# Minibinder variants against a bacterial rhodanese-like protein

The target was a rhodanese-like domain-containing protein from bacteria.

Target sequence: MAETISRQELQEAISAGDVIVVETLRAEHFQQGHLPGAIHIQYEAIADRAGELLPDKDAQIVTYCSNTACRNCEIAANQLAAMGYTNVRKYAEGKQDWEEAGLPLEVPAAVKEATR

Starting binder sequence: ENRLNRLIRDVVRVVKEKYRDKISSKFIDRYRRKVDALIASYFEAYLKGYMTVYDIADNVYFMLEDIKKAQ

Backbone model:
């Protein structure tokens, strides 16, 4: 079972730049808004993508999904642990808790036009 | 039609289709009350756009696999 991290501790880790935050839902949810600095790896893609996207197996990694009833982040965290990642936790309360606490989400800017 | 009932119908269809090689329709139907209750627990997240039919279907599958492994 993956260990959990609280919202407050996660906020501190993000502010310190000491964590890789992974959204484990489908890409459309990531594009609508994600936790600050998060990368996207849905749970089915962990086996194929983790070596490239998470090359440091000792890095602090936090997986998350929608809310406490959503298990995608648990499945992803357990897969990472099985692949030798040593410092993986889940933010079980997820994107819903973050947003309802009034914290900002990032929207990827890649689809916006370049200004001149 | 009630949006919750439509969601339940759509999620059950996706679970039966996507995971047909992993879990039988008979097993899904045996635990249908638990399946429907779990789907209903996602309804607010679904309406708010946090989870799709396909995301919920995966989580139904996770619950059914836990039940299967506990037997």
């Amino acid at each position: 079972m993956a260990e959990t991290i609280s919202r407050q501790e996660l906020q501190e880790a993000i502010s310190a730049g000491d964590v890789i935050v992974v959204e484990t839902l489908r890409a459309e949810h990531f594009q609508q808004g994600h936790l600050p600095g998060a990368i996207h790896i849905q749970y089915e893609a962990i086996a194929d993508r983790a070596g490239e996207l998470l090359p440091d197996k000792d890095a602090q990694i936090v997986t998350y999904c929608s809310n406490t009833a959503c298990r995608n982040c648990e499945i992803a965290a357990n897969q990472l642990a099985a692949m030798g990642y040593t410092n993986v936790r889940k933010y079980a309360e997820g994107k819903q808790d973050w947003e309802e606490a009034g914290l900002p989400l990032e929207v990827p800017a890649a689809v916006k036009e370049a200004t001149r | 039609e009630n949006r919750l009932n439509r969601l339940i119908r759509d999620v059950v269809r996706v679970v039966k289709e996507k995971y047909r090689d992993k879990i039988s329709s008979k097993f899904i139907d045996r635990y249908r009350r638990k399946v429907d209750a779990l789907i209903a627990s996602y309804f607010e997240a679904y309406l708010k756009g946090y989870m799709t039919v396909y995301d919920i279907a995966d989580n139904v599958y996770f619950m059914l696999e836990d039940i299967k492994k506990a037997q």

Every structure and binding effect described here was computed, not measured.

## 1. Valine in place of Phe62, glutamine in place of Asp66

In binder helix 3, Phe62 rested against target Tyr43, Arg71, Asn72 and Ile75, while Asp66 formed a salt bridge with target Arg71. The predicted interaction between the target and this candidate suffered badly, and no reliable binding arrangement emerged. Lost ring packing, lost charge pairing or both may have been responsible.

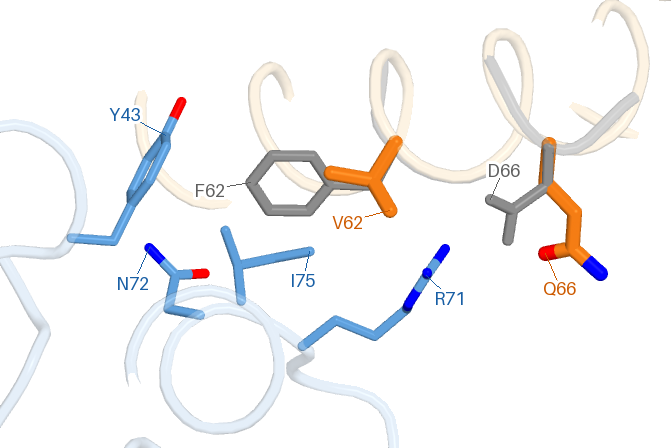
Valine in place of Phe62 and glutamine in place of Asp66, overlaid on the earlier pose, with old side chains gray, new ones orange and target Tyr43, Arg71, Asn72 and Ile75 blue. Each close-up shows one of several predicted models, with close polar atoms joined by dashes; the text follows the consensus of the predictions, so the two can differ.

## 2. Tryptophan in place of Tyr50

The binder's loop residue Tyr50 lay against target Gln96 and hydrogen-bonded to target Glu99 and, through its backbone, Ser66. Where this edit was made, computed affinity fell steeply. The candidate could not be placed with confidence, perhaps because the larger indole did not fit.

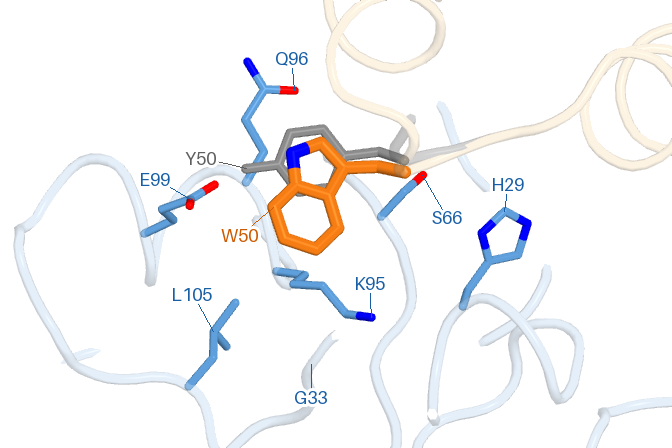
Tryptophan in place of Tyr50, near target Ser66, Gln96 and Glu99.

## 3. Tryptophan in place of Phe62

This edit enlarged the binder ring that met target Tyr43, Arg71, Asn72 and Ile75. What it did to predicted binding was weaken it greatly, leaving the bound position uncertain. The patch probably had too little room for a fused ring.

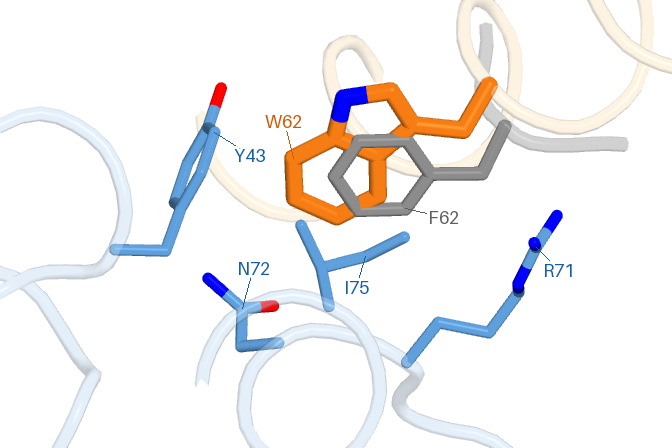
Tryptophan in place of Phe62, among target Tyr43, Arg71, Asn72 and Ile75.

## 4. Phenylalanine in place of Met51

Met51, in the binder's loop, nestled against target Ser66 and Cys70. The modelled interaction with the phenylalanine variant suffered severely, and no dependable complex formed. In the starting design, a rigid ring may have been harder to accommodate than flexible methionine.

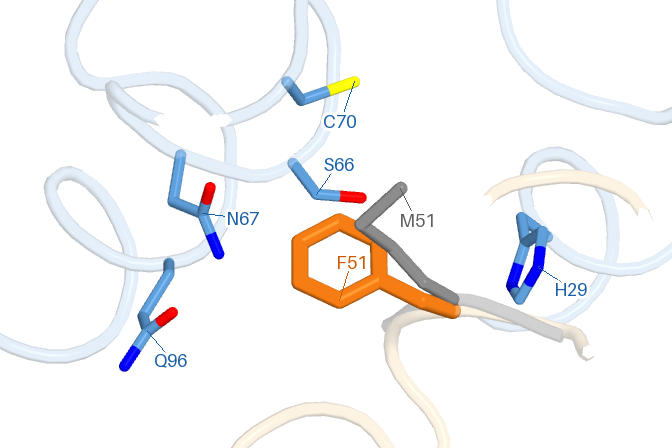
Phenylalanine in place of Met51, overlaid on the earlier pose beside target Ser66, Asn67 and Cys70.

## 5. Isoleucine in place of Phe62, tyrosine in place of Asp66

These edits replaced the binder's ring beside target Tyr43 and Ile75 and its acidic partner for target Arg71. Where both were made, expected affinity dropped sharply, with no trustworthy placement. A branched chain may substitute poorly for a flat ring, but its effect could not be separated from that of losing the charge.

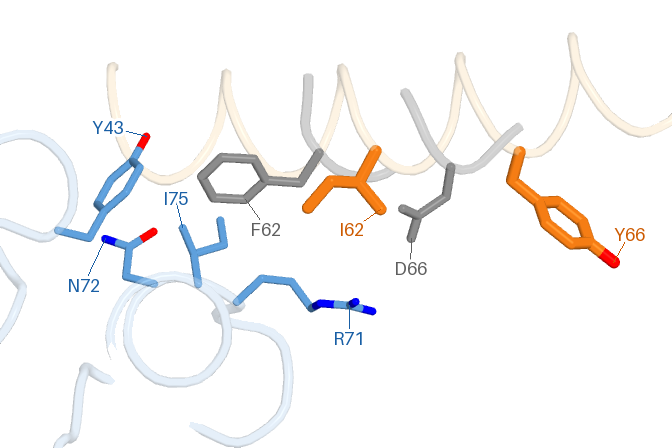
Isoleucine in place of Phe62 and tyrosine in place of Asp66, with target Tyr43, Arg71, Asn72 and Ile75.

## 6. Threonine in place of Tyr50

Threonine kept a hydroxyl but removed the binder ring that reached target Gln96 and Glu99. The effect on computed binding was to weaken it drastically, and the binder's position became unclear. Threonine was probably too short to make tyrosine's side-chain contacts.

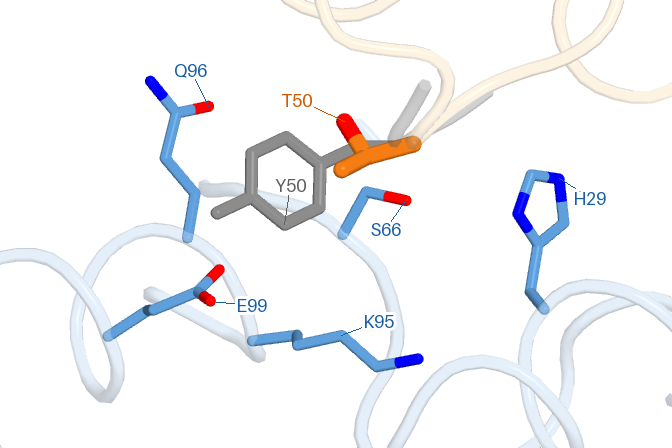
Threonine in place of Tyr50, overlaid on the earlier pose near target Ser66, Gln96 and Glu99.

## 7. Glutamine in place of Met51

A polar amide replaced the binder's thioether beside target Ser66 and Cys70. The predicted interaction with this candidate suffered heavily, and no convincing arrangement appeared. Since the side chains are similar in length, the position seemed to need nonpolar character.

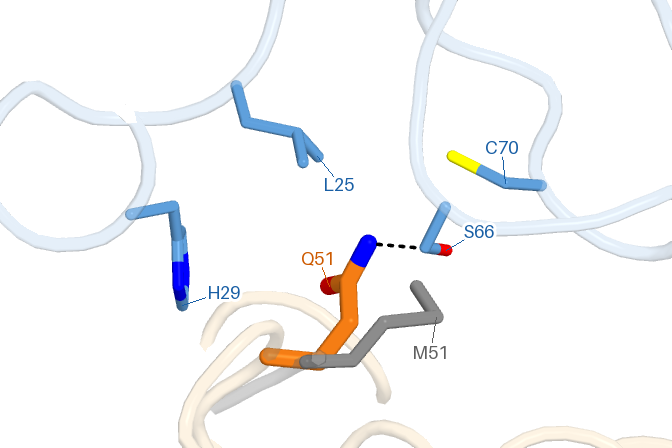
Glutamine in place of Met51, near target Leu25, His29, Ser66 and Cys70.

## 8. Aspartate in place of Thr52

Thr52, in the binder's loop, only grazed target His29. Where aspartate was introduced, predicted affinity climbed, making this the best design so far. Asp52 formed a salt bridge with target Arg26, so the gain probably came from giving that positive side chain an acidic partner.

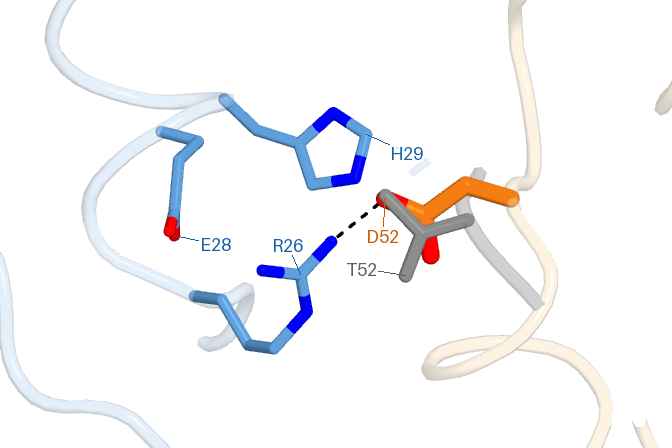
Aspartate in place of Thr52, with target Arg26, Glu28 and His29.

## 9. Asparagine in place of Lys48, arginine in place of Tyr50

In the best design so far, Lys48 of helix 2 brushed target Gln96, while Tyr50 engaged target Ser66, Gln96 and Glu99. What these edits did to modelled binding was weaken it severely, leaving no credible complex. Loss of tyrosine would fit the earlier results at position 50, although Asn48 may have contributed.

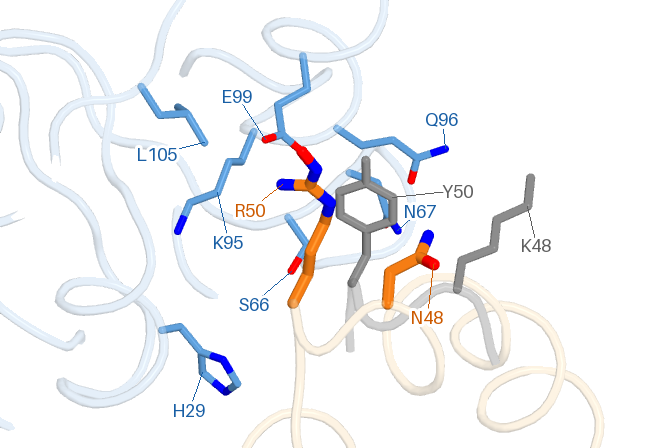
Asparagine in place of Lys48 and arginine in place of Tyr50, near target Ser66, Lys95, Gln96 and Glu99.

## 10. Asparagine in place of Ala45

Ala45, in binder helix 2, made only marginal contact with target Asn67. The computed interaction with this candidate benefited, and Asn45 was carried forward alongside Asp52. The longer, polar side chain hydrogen-bonded to target Asn67, apparently outweighing the loss of the bond between binder Tyr50 and target Glu99.

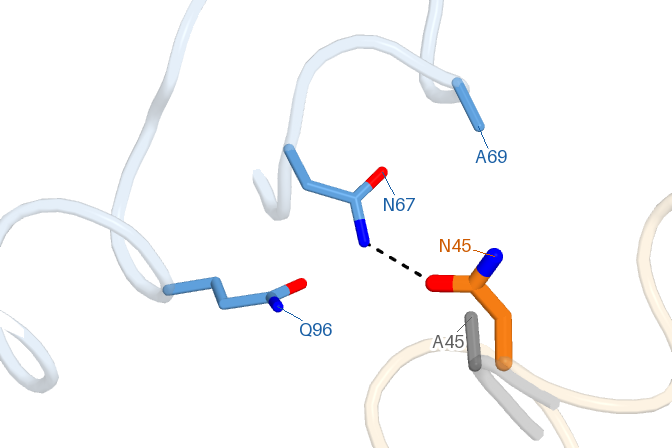
Asparagine in place of Ala45, with target Asn67, Ala69 and Gln96.

## 11. Glycine in place of Asn45

This edit removed the binder side chain bonded to target Asn67. Where it was made, expected affinity plunged. Gly45 held no lasting contact, though binder Tyr50 regained its bond to target Glu99. Besides giving up the amide, glycine may have loosened helix 2.

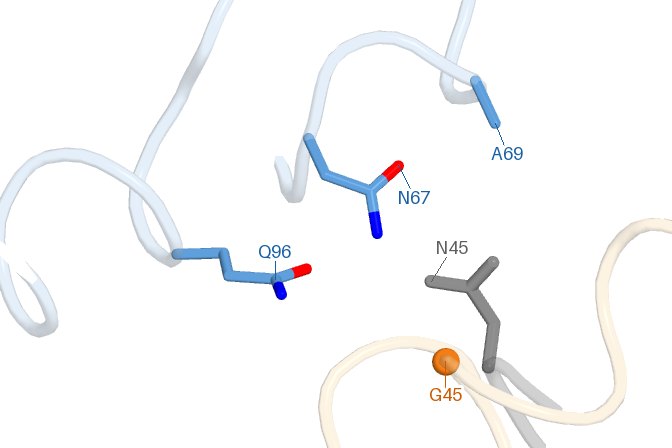
Glycine in place of Asn45, with target Asn67, Ala69 and Gln96.

## 12. Glutamine in place of Asp58

Asp58, in binder helix 3, leaned on target Tyr43, hydrogen-bonded to target Asn72 and sat near the like charge of target Glu44. What neutralizing it did to predicted binding was weaken it greatly. Gln58 kept those Tyr43 and Asn72 contacts and bonded to Glu44, but binder Tyr19 lost its hydrogen bond to target Tyr43. That loss may have mattered, although the contacts hardly explained so large a drop.

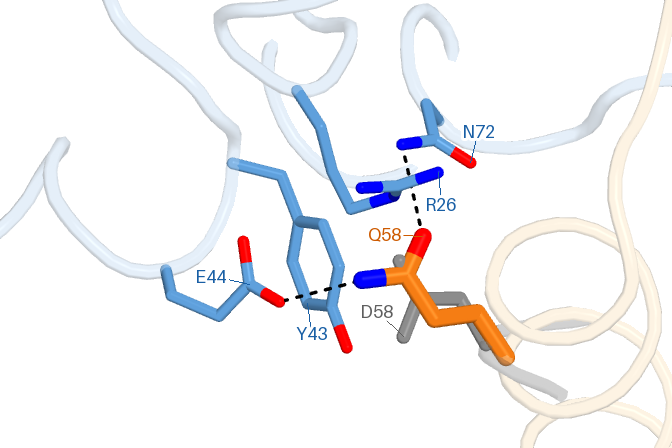
Glutamine in place of Asp58, with target Arg26, Tyr43, Glu44 and Asn72.

## 13. Threonine in place of Asp55, tyrosine in place of Phe62

Asp55, in binder helix 3, paired with target Arg26 and both touched and hydrogen-bonded to target His29; binder Phe62 occupied the patch around target Ile75. The modelled interaction with this candidate suffered. Thr55 retained only the His29 bond, and binder Asp52 now lay against that histidine. Tyr62 preserved the ring contacts and bonded to target Asn72. The lost salt bridge was a plausible cause, but neither edit was tested alone.

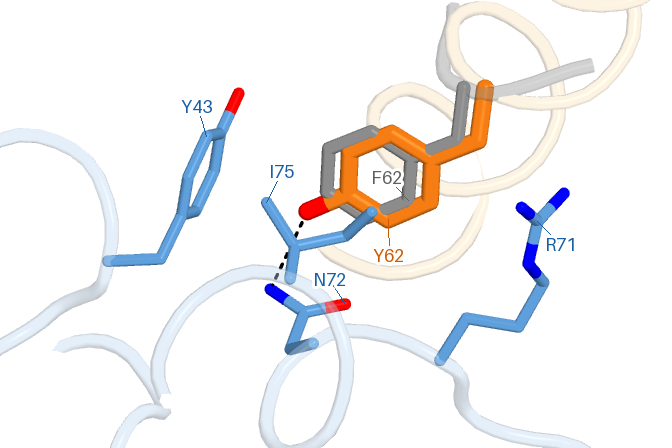
Tyrosine in place of Phe62, among target Tyr43, Arg71, Asn72 and Ile75.

## 14. Phenylalanine in place of Met51, glutamine in place of Asn59

Binder Met51 now rested on target Cys70, while Asn59 in helix 3 hydrogen-bonded to the target's Asn72 and Arg71 backbone. Where both edits were made, computed affinity climbed, and both joined the best design so far.

Phe51 covered target Ala69 as well as Cys70, and Gln59 kept asparagine's bonds. Binder Tyr50 lost its backbone bond to target Ser66, and binder Asp58 its packing against target Tyr43. Broader nonpolar contact may have helped, yet phenylalanine alone had fared very poorly in candidate 4. Its fit therefore seemed to depend on Gln59, the earlier Asp52 and Asn45 edits, or some combination.

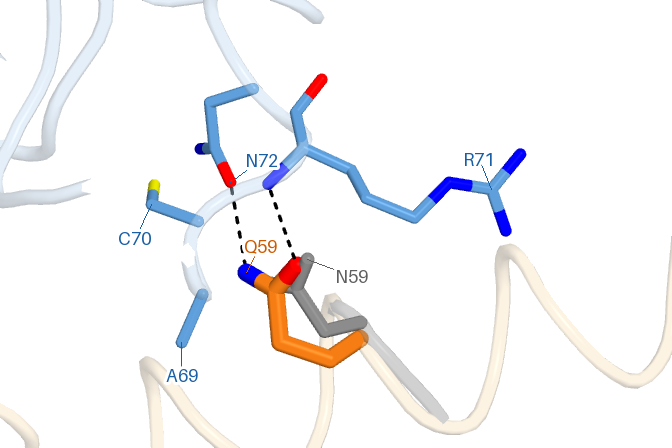
Glutamine in place of Asn59, with target Ala69, Cys70, Arg71 and Asn72.

## 15. Isoleucine in place of Val35

Val35, in binder helix 2, had no persistent contact with the target. What this edit did to predicted binding was leave it about as it was, and it was not retained. Ile35 also stayed clear of the target, which probably explained the indifference.

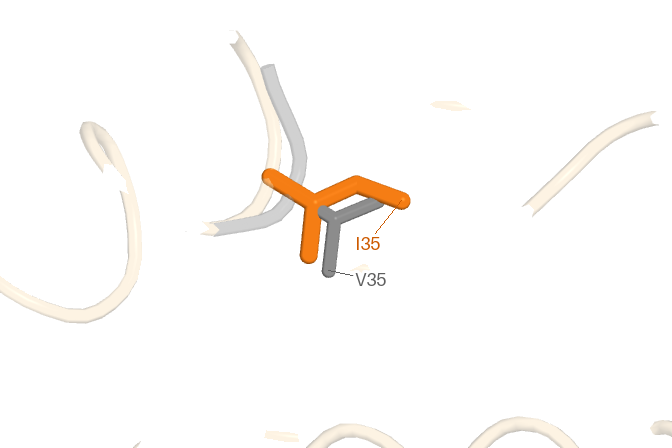
Isoleucine in place of Val35, with no target residue near enough to show.

## 16. Leucine in place of Tyr42

Tyr42, in binder helix 2, sat against target Ala69 and hydrogen-bonded to its backbone. The computed interaction with this candidate was essentially unaffected, and tyrosine stayed. Leu42 scarcely reached Ala69, but binder Phe51 and Gln59 gained packing against target Asn67 and Cys70, respectively, possibly compensating.

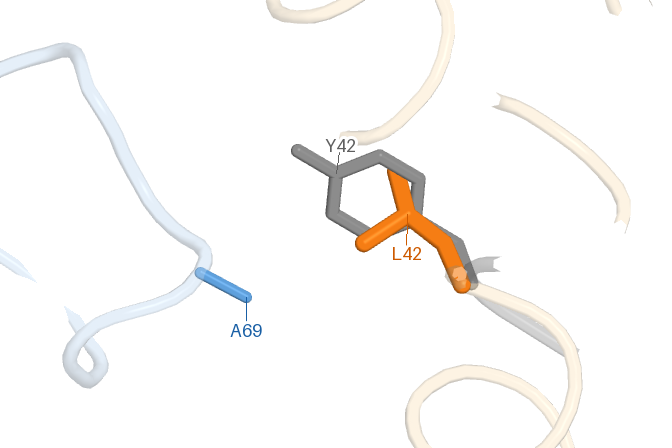
Leucine in place of Tyr42, beside target Ala69.

## 17. Lysine in place of Ile8, leucine in place of Val15

Neither of these residues in binder helix 1 consistently touched the target. Where both edits were made, expected affinity was roughly preserved, and neither was kept. The replacements also lay off the interface. Binder Phe51 gained contact with target Ser66, and binder Gln59 with target Cys70, without evident benefit.

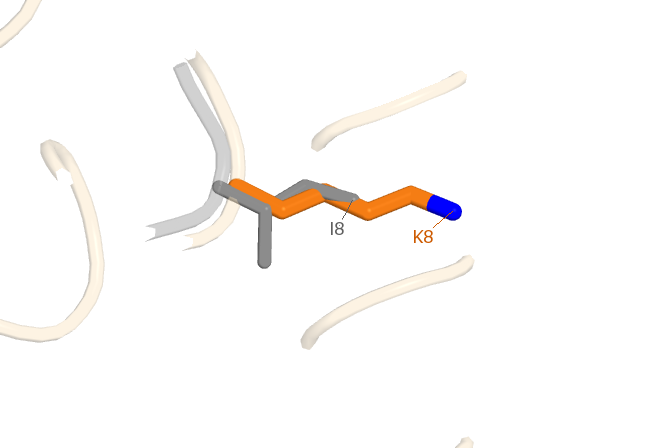
Lysine in place of Ile8, with no target residue near enough to show.

## 18. Proline in place of Asn45, alanine in place of Met63

Binder Asn45 bonded to target Asn67, while Met63 in helix 3 just skimmed target Arg71. The effect of these edits on modelled binding was to weaken it greatly. Pro45 made no stable contact and Ala63 still skimmed Arg71, while binder Phe51 and Gln59 gained packing against target Asn67 and Cys70. The lost hydrogen bond and proline's tendency to disrupt helices were likely causes, though Ala63 could not be ruled out.

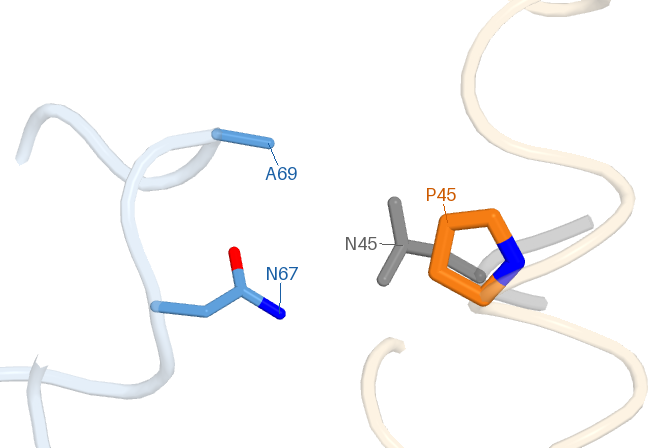
Proline in place of Asn45, with target Asn67 and Ala69.

## The best design and what the predictions favored

Candidate 14 was the best overall, with far better predicted binding than the start. It carried asparagine in place of Ala45, phenylalanine in place of Met51, aspartate in place of Thr52 and glutamine in place of Asn59.

Final binder sequence: ENRLNRLIRDVVRVVKEKYRDKISSKFIDRYRRKVDALIASYFENYLKGYFDVYDIADQVYFMLEDIKKAQ

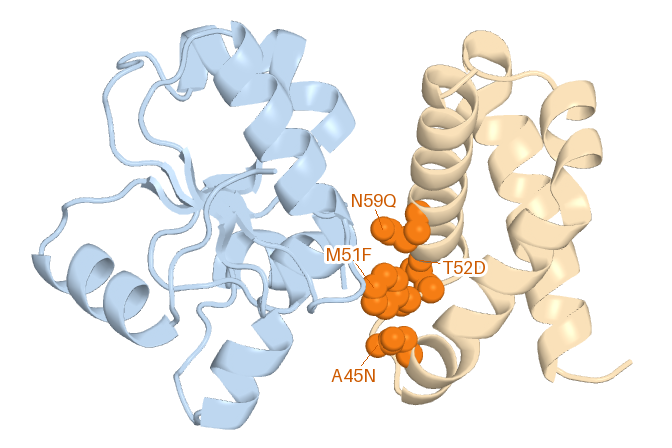
The final complex, with the target pale blue, the binder pale orange and side chains that differ from the start as orange spheres.

The predictions favored single aromatic rings at the main packing sites: binder Phe62 against target Tyr43, Arg71, Asn72 and Ile75, and binder Tyr50 against target Gln96. Position 51 suited a nonpolar side chain over target Cys70, with phenylalanine favored only in the design that also carried Asn45, Asp52 and Gln59.

Around these, they favored binder acids at 52 and 55 facing target Arg26, and amides at 45 for target Asn67 and at 59 for target Arg71 and Asn72. Aspartate was preferred to glutamine at 58 despite the nearby negative charge. Binder Lys18, Tyr19 and Asp66 also engaged target Glu44, Tyr43 and Arg71, respectively, though none was edited alone.

The predictions argued against tryptophan at binder positions 50 or 62, threonine at 50, glutamine at 51 and glycine at 45. Paired edits also cast doubt on aliphatic residues at 62, arginine at 50, proline at 45 and removing the acids at 55 or 66. The edits tried at 8, 15, 35 and 42 made little predicted difference.